# Side-chain variation in a minibinder against an Acetobacter phage tail assembly protein

The target was a phage tail assembly protein from Acetobacter: MTTDQKSILNDPRVTNNADGTVSVTLSKPVSLTTDGEVLTSIQLGPLNGKAMVDMINYTREGDRMASIIQSSSGIVGPKGDALIKELSGYDFLLLSEVASTFLGSGQTTGQ

The starting design was a 73-residue minibinder: SEIEETILSLKNSLLDILEGYVAQIEDPEKRREARDLVDLMRRIIAENRGQPGALARINAAQRVIEERLTRLQ

Co-folded model of the target and the binder:
């Protein structure tokens, strides 16, 4: 049993990268299990058109949040599903907030 | 637009969730400051809604507010 007692409010979380992407430090490592890949941080960037379509078509905000995290990180498919399953609730919130800042940068030019 | 309104709805939903976490902060000074930052973010969304460039300004403000929330630790 893993006992991670880190205070979420005490952890630095967000680093703005020079290339416009954003790195988020996770409160605990996330194993994607299939390949033994373990993540301690996630890099988020621009969303693709599929993410915008998915956001419009989903009716539950939790599904929208998961979709933009996966698109923004490039961690999609079964690995993306594993990521969402293993994230702490606060890390899910933080990643959703950061990914949402990419909504509308290149995707608000349409009316 | 419908897309812009969907994005802003999502951001307000994220703020609703964040308020739940803020309410659990034990230090009353930090709790008050965190609550003020959430209220500021809601006000920025409301003030910019429907204006040209709204999402860019909202996204920039959100990153600043998130950084300030982290530093309350």
């Amino acid at each position: 049993m893993t006992t991670d007692q880190k205070s979420i409010l005490n952890d630095p979380r967000v680093t703005n990268n020079a290339d416009g992407t954003v790195s988020v430090t996770l409160s605990k490592p996330v194993s994607l299990t299939t390949d033994g890949e373990v993540l301690t941080s996630i890099q988020l960037g621009p969303l693709n058109g599929k993410a915008m379509v998915d956001m419009i078509n989903y009716t539950r905000e939790g599904d929208r949040m998961a979709s933009i995290i996966q698109s923004s990180s490039g961690i999609v498919g079964p690995k993306g599903d594993a990521l969402i399953k293993e994230l702490s609730g606060y890390d899910f919130l933080l990643l959703s907030e950061v990914a949402s800042t990419f909504l509308g940068s290149g995707q608000t030019t349409g009316q | 637009s419908e897309i812009e309104e969907t994005i802003l709805s999502l951001k307000n939903s994220l703020l609703d969730i964040l308020e739940g976490y803020v309410a659990q902060i034990e230090d009353p000074e930090k709790r008050r400051e965190a609550r003020d930052l959430v209220d500021l973010m809601r006000r920025i969304i409301a003030e910019n809604r429907g204006q040209p460039g709204a999402l860019a300004r909202i996204n920039a403000a959100q990153r600043v507010i998130e950084e300030r929330l982290t530093r309350l630790q």

The site was largely helical. Binder helix 1 lay along target M55, E61, M65, L93 and L103, while helix 3 crossed target E97, S100 and T101. All structures and changes in binding were computed, with none measured. Each candidate was made from, and compared with, the best design so far, termed the working design. Mutations always refer to the binder.

## 1. I7M

I7, in helix 1, touched target loop residue L103. Predicted affinity decreased with methionine. The complex could not be modelled reliably, leaving the cause unclear.

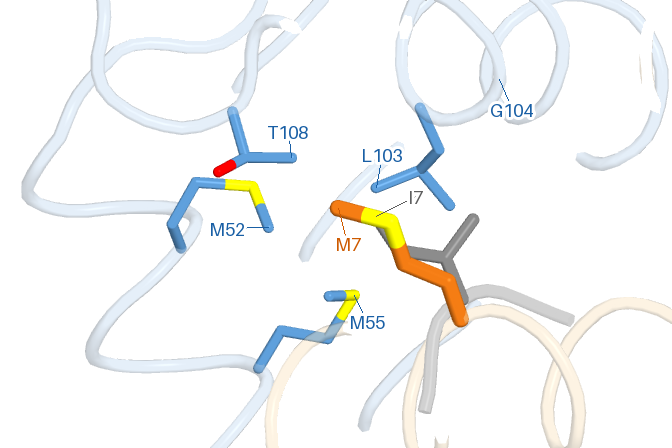
I7M, with the old side chain gray, the new one orange, and target residues including M52, M55 and L103 blue. These views use one predicted model apiece and draw its polar contacts as dashes; a bond that most other predictions lack is treated as absent in the text.

## 2. K11Y

K11, in helix 1, hydrogen-bonded to the backbone of target S100. The tyrosine candidate underperformed in silico. Its placement was uncertain, but a rigid ring may be unable to reproduce the flexible lysine's bond.

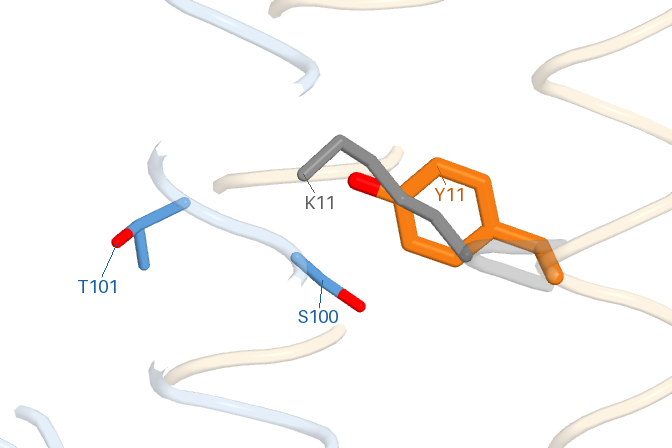
K11Y beside target S100 and T101.

## 3. E66I

E66, in helix 3, lay against the similarly negative target E97. Isoleucine greatly increased predicted affinity and entered the working design. It contacted target E97 and V98, while binder L10, R63 and T70 gained contacts with target E61, V22 and L94, respectively. Replacing charge repulsion with nonpolar contact probably explained the gain.

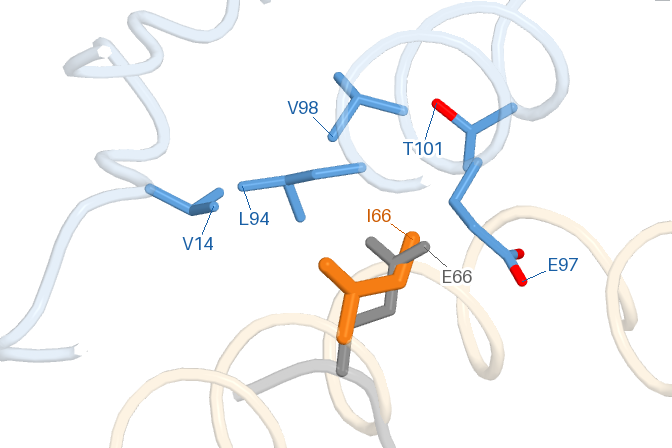
E66I with target L94, E97 and V98.

## 4. N59R

N59, in helix 3, touched target T101 and hydrogen-bonded to the backbone of T101 and L103. Arginine was far inferior by the score. No dependable binding geometry emerged; the long side chain perhaps could not meet the backbone as asparagine had.

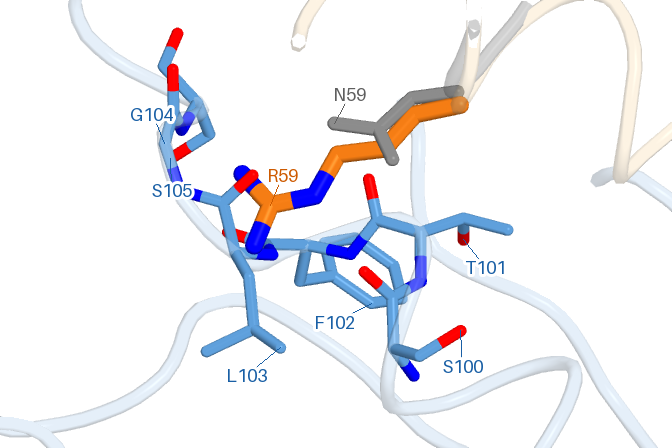
N59R, laid onto the earlier design's pose, near target T101 and L103.

## 5. E67Q

E67, in helix 3, only grazed target strand residues V14 and N16. Glutamine outperformed it in silico and was retained. Q67 rested against V14 and hydrogen-bonded to its backbone, although binder L10 lost contact with target M55. The amide probably helped because, unlike a carboxylate, it can donate hydrogen bonds.

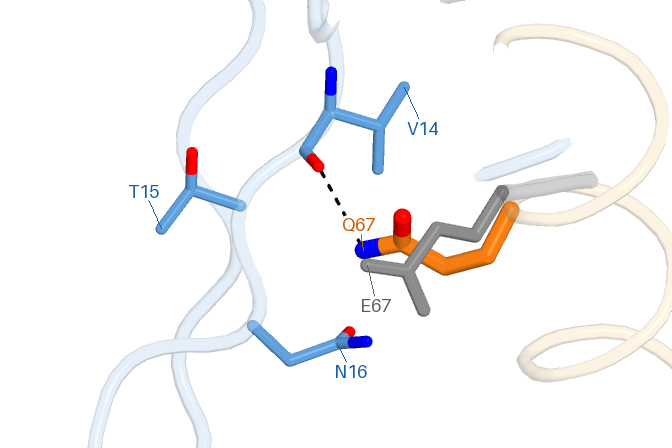
E67Q alongside target V14, T15 and N16.

## 6. L10R

L10, in helix 1, sat against target E61 and M65. With arginine, predicted affinity decreased sharply. The binder could not be placed reliably, possibly because a charge was poorly accommodated against nonpolar M65.

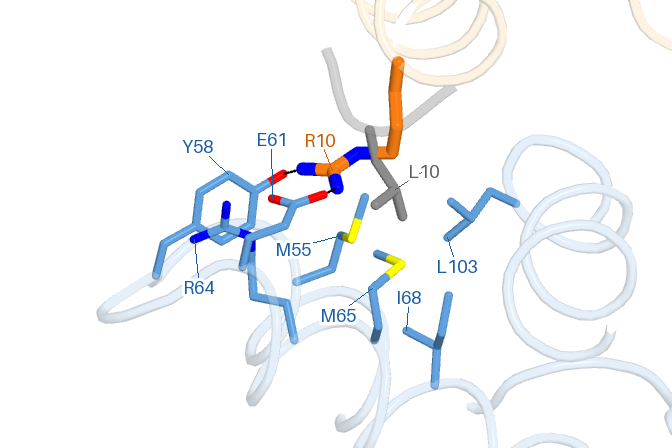
L10R among target E61, R64 and M65.

## 7. Q62M

Q62, in helix 3, touched target T101 and hydrogen-bonded to S100 and to the side chain and backbone of E97. Methionine underperformed markedly in silico. It merely touched E97, while binder Y21 gained contact with target G89. Loss of the amide's hydrogen bonding was the likely cost.

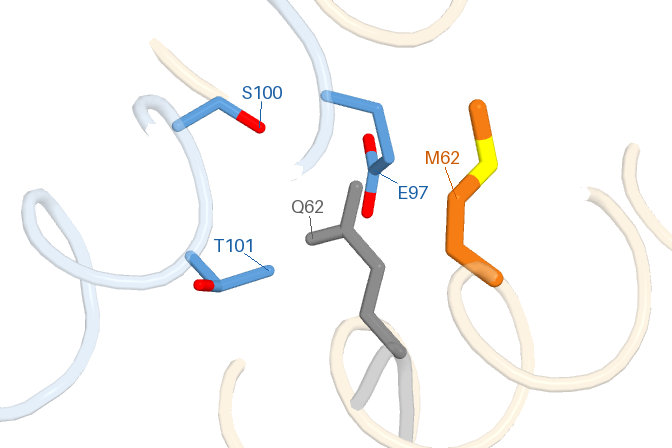
Q62M with target E97, S100 and T101.

## 8. L72V

L72, late in helix 3, had no persistent target contact. Valine left predicted affinity essentially unchanged and was not adopted. It likewise stayed off the target. Binder Q67 gained a hydrogen bond to target N16, and binder R71 touched target P12, without evident benefit.

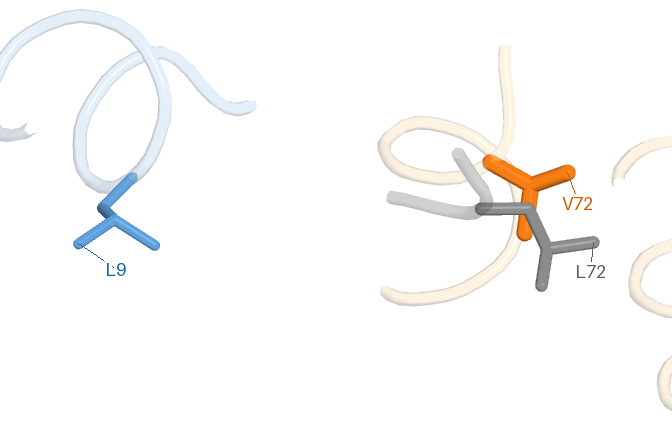
L72V shown with target L9.

## 9. N59Q

This mutation lengthened the amide that bonded to the backbone of target T101 and L103. The candidate was far inferior by the score. Q59 kept the T101 interactions but lost the L103 bond, suggesting that the extra methylene misplaced the amide.

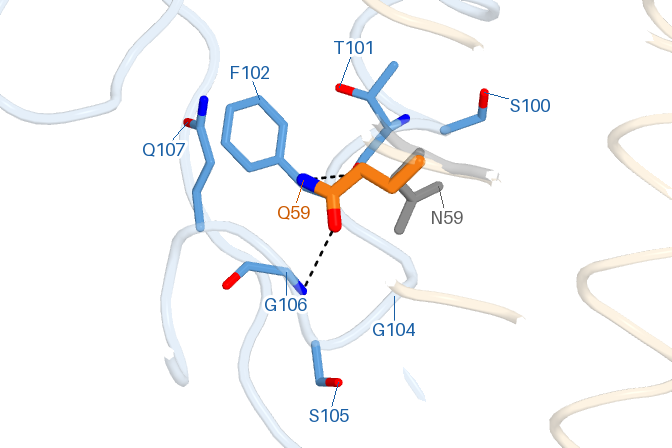
N59Q near target T101, F102 and G104.

## 10. L14R

L14, in helix 1, nestled among target M65, L93, S96 and E97. Arginine caused a large decrease in predicted affinity. No trustworthy complex resulted; burying a charge beside M65 and L93 probably outweighed any attraction to E97.

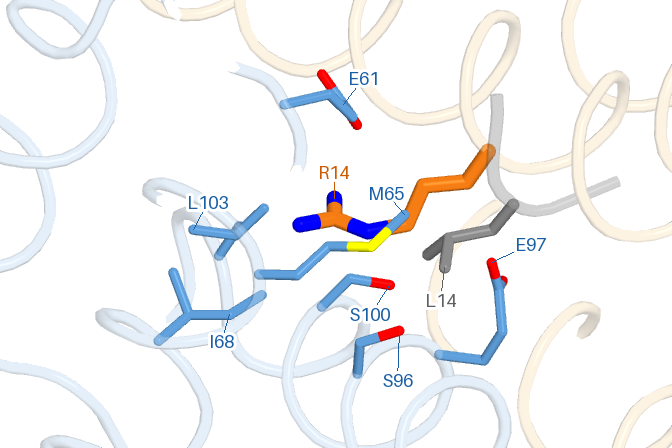
L14R among target M65, S96 and E97.

## 11. Q62K

Lysine replaced the glutamine that bonded to target E97 and S100. Predicted affinity decreased steeply. K62 formed a salt bridge with E97 and still touched T101, but charge pairing apparently could not replace the amide's bonding, including that to S100.

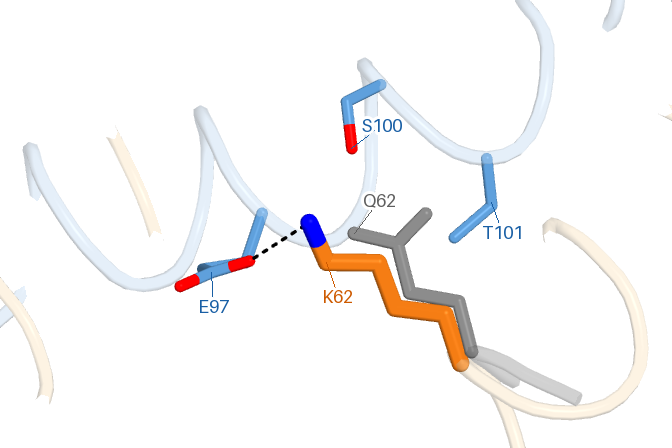
Q62K beside target E97, S100 and T101.

## 12. N59D

Aspartate preserved the size of N59, the partner of the target T101 and L103 backbone, while adding a charge. It underperformed severely in silico. D59 touched T101 and bonded instead to the backbone of target G104, which binder L55 also contacted. Loss of the L103 bond was again a plausible cause.

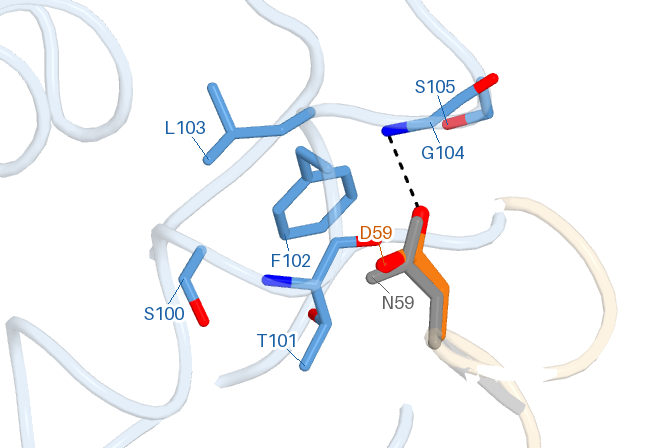
N59D with target T101, L103 and G104.

## 13. Q62T

Threonine shortened the side chain that reached target E97 and S100. It was inferior by the score, though less so than methionine or lysine. T62 kept only the T101 contact, probably lacking the reach for glutamine's bonds. A new bond from binder Q67 to target N16 did not compensate.

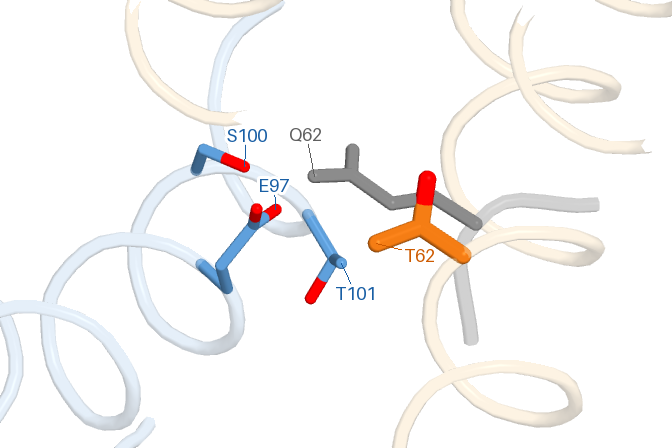
Q62T near target E97, S100 and T101.

## 14. L10E

Glutamate replaced the leucine lying against target E61 and M65. Predicted affinity decreased greatly, and the binding geometry was unresolved. Repulsion from E61 may have contributed, but poor results with both charges suggested a need for a nonpolar side chain.

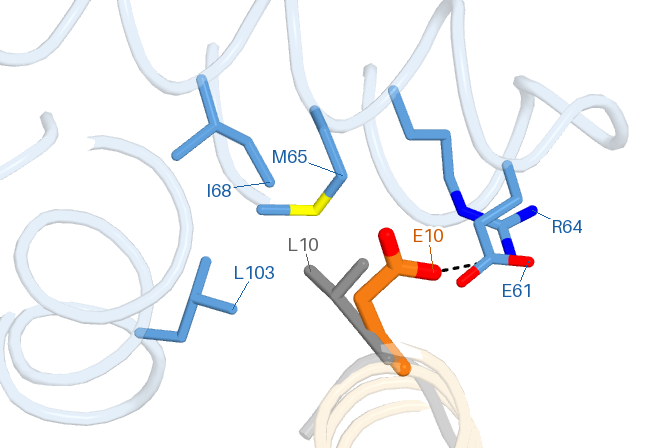
L10E with target E61, R64 and M65.

## 15. A56Q

A56, in helix 3, made no lasting contact with the target. Glutamine was about equivalent by the score and was not kept. It found no stable partner either, which probably explained the indifference.

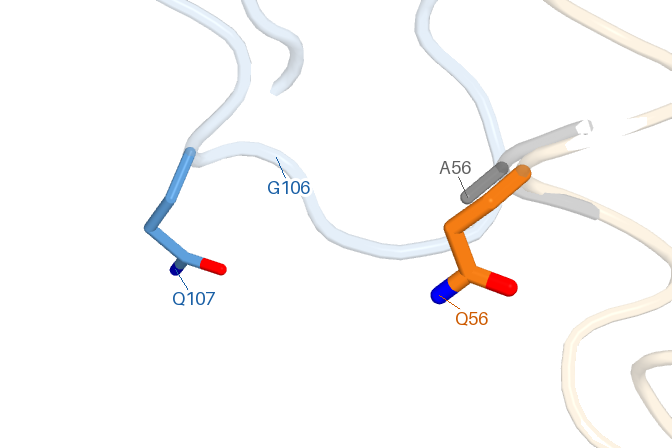
A56Q shown with target G106 and Q107.

## 16. L18R

L18, in helix 1, contacted target L93. The arginine candidate strongly outperformed the working design in silico and replaced it. R18 kept that contact, lay against and hydrogen-bonded to target Y90, and formed a salt bridge with E97. Its aliphatic stem apparently stood in for leucine while its charged tip reached polar partners. Elsewhere, binder Q67 gained a bond to target N16, binder T6 left target M55, and binder Q62 lost its bonds to E97, suggesting that these were dispensable here.

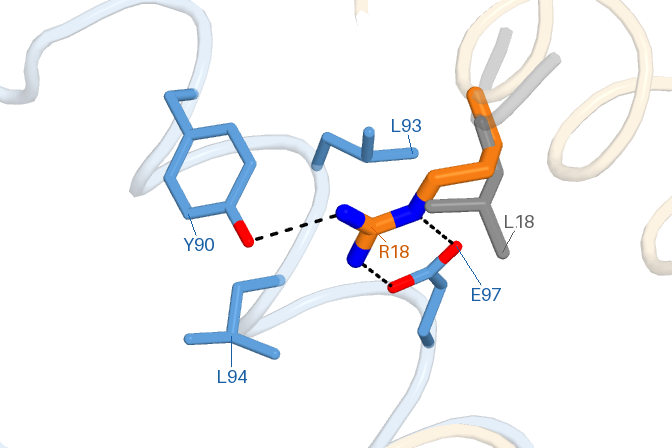
L18R among target Y90, L93 and E97.

## 17. R71E

R71, in helix 3, only brushed target I8. Reversing its charge made little difference to predicted affinity, so arginine stayed. E71 had no consistent partner, as expected for a peripheral position. Binder T6 regained target M55, and binder Q67 lost its bond to target N16.

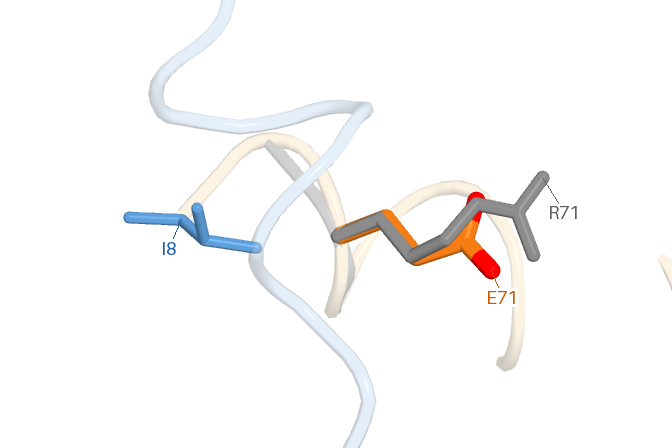
R71E shown with target I8.

## 18. I7M

I7, still against target L103, was again changed to methionine, now alongside E66I+E67Q+L18R. The candidate roughly matched the working design in silico and was not retained. M7 contacted target M52, M55 and L103, and binder I3 also reached M55, yet these additions brought no advantage. The contrast with the first candidate suggested a dependence on the surrounding design.

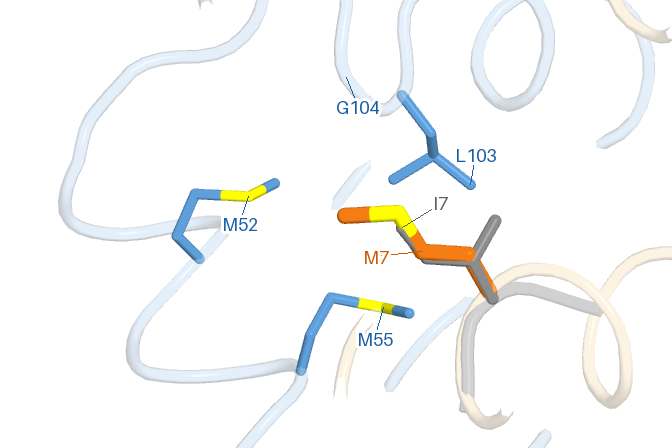
I7M beside target M52, M55 and L103.

## 19. N59H

Histidine replaced the asparagine bonded to the backbone of target T101 and L103. Predicted affinity was about the same, and N59 remained. H59 touched T101 without bonding to it but preserved the L103 bond. No other replacement showed that bond, suggesting that it was the more important one.

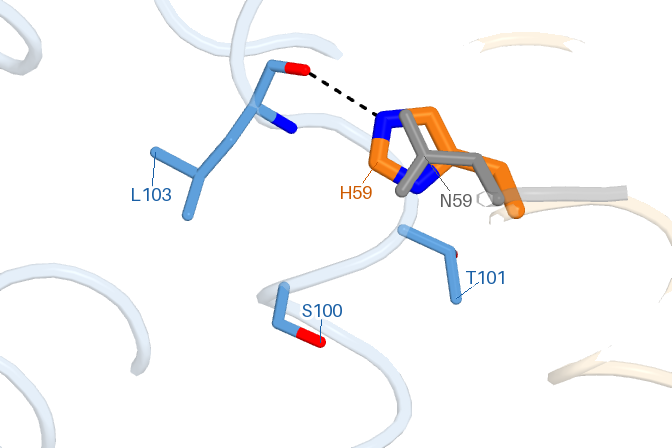
N59H with target S100, T101 and L103.

## The final design and the target's preferences

The best design, E66I+E67Q+L18R, had the sequence: SEIEETILSLKNSLLDIREGYVAQIEDPEKRREARDLVDLMRRIIAENRGQPGALARINAAQRVIIQRLTRLQ

Its predicted affinity was far higher than that of the start, and its interface was modelled with confidence.

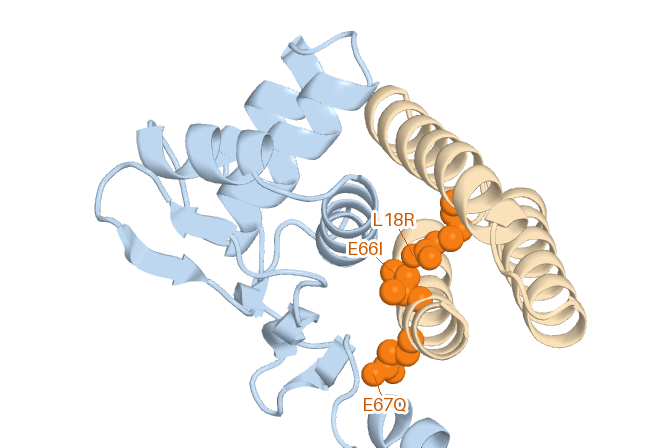
The final complex, with the target pale blue, the binder pale orange, and R18, I66 and Q67 as orange spheres.

On binder helix 1, the predictions favored leucine at positions 10 and 14, over the patch around target M65, and strongly disfavored the charges tried there. Arginine suited position 18, where it could cover target L93 while reaching Y90 and E97. Lysine was preferred to tyrosine at position 11, beside target S100, and methionine offered nothing over isoleucine at position 7. Binder S9, S13, I17 and Y21 also lined the interface but were not varied.

On helix 3, the predictions favored precisely placed polar groups: asparagine or histidine at position 59 for the target L103 backbone, glutamine at 62 for target S100, and glutamine at 67 for the target V14 backbone. Even chemically similar replacements could be costly, as N59Q and N59D showed. At position 66, facing target E97 and V98, the preference was for a nonpolar side chain over an acid. The changes at peripheral positions 56, 71 and 72 mattered little.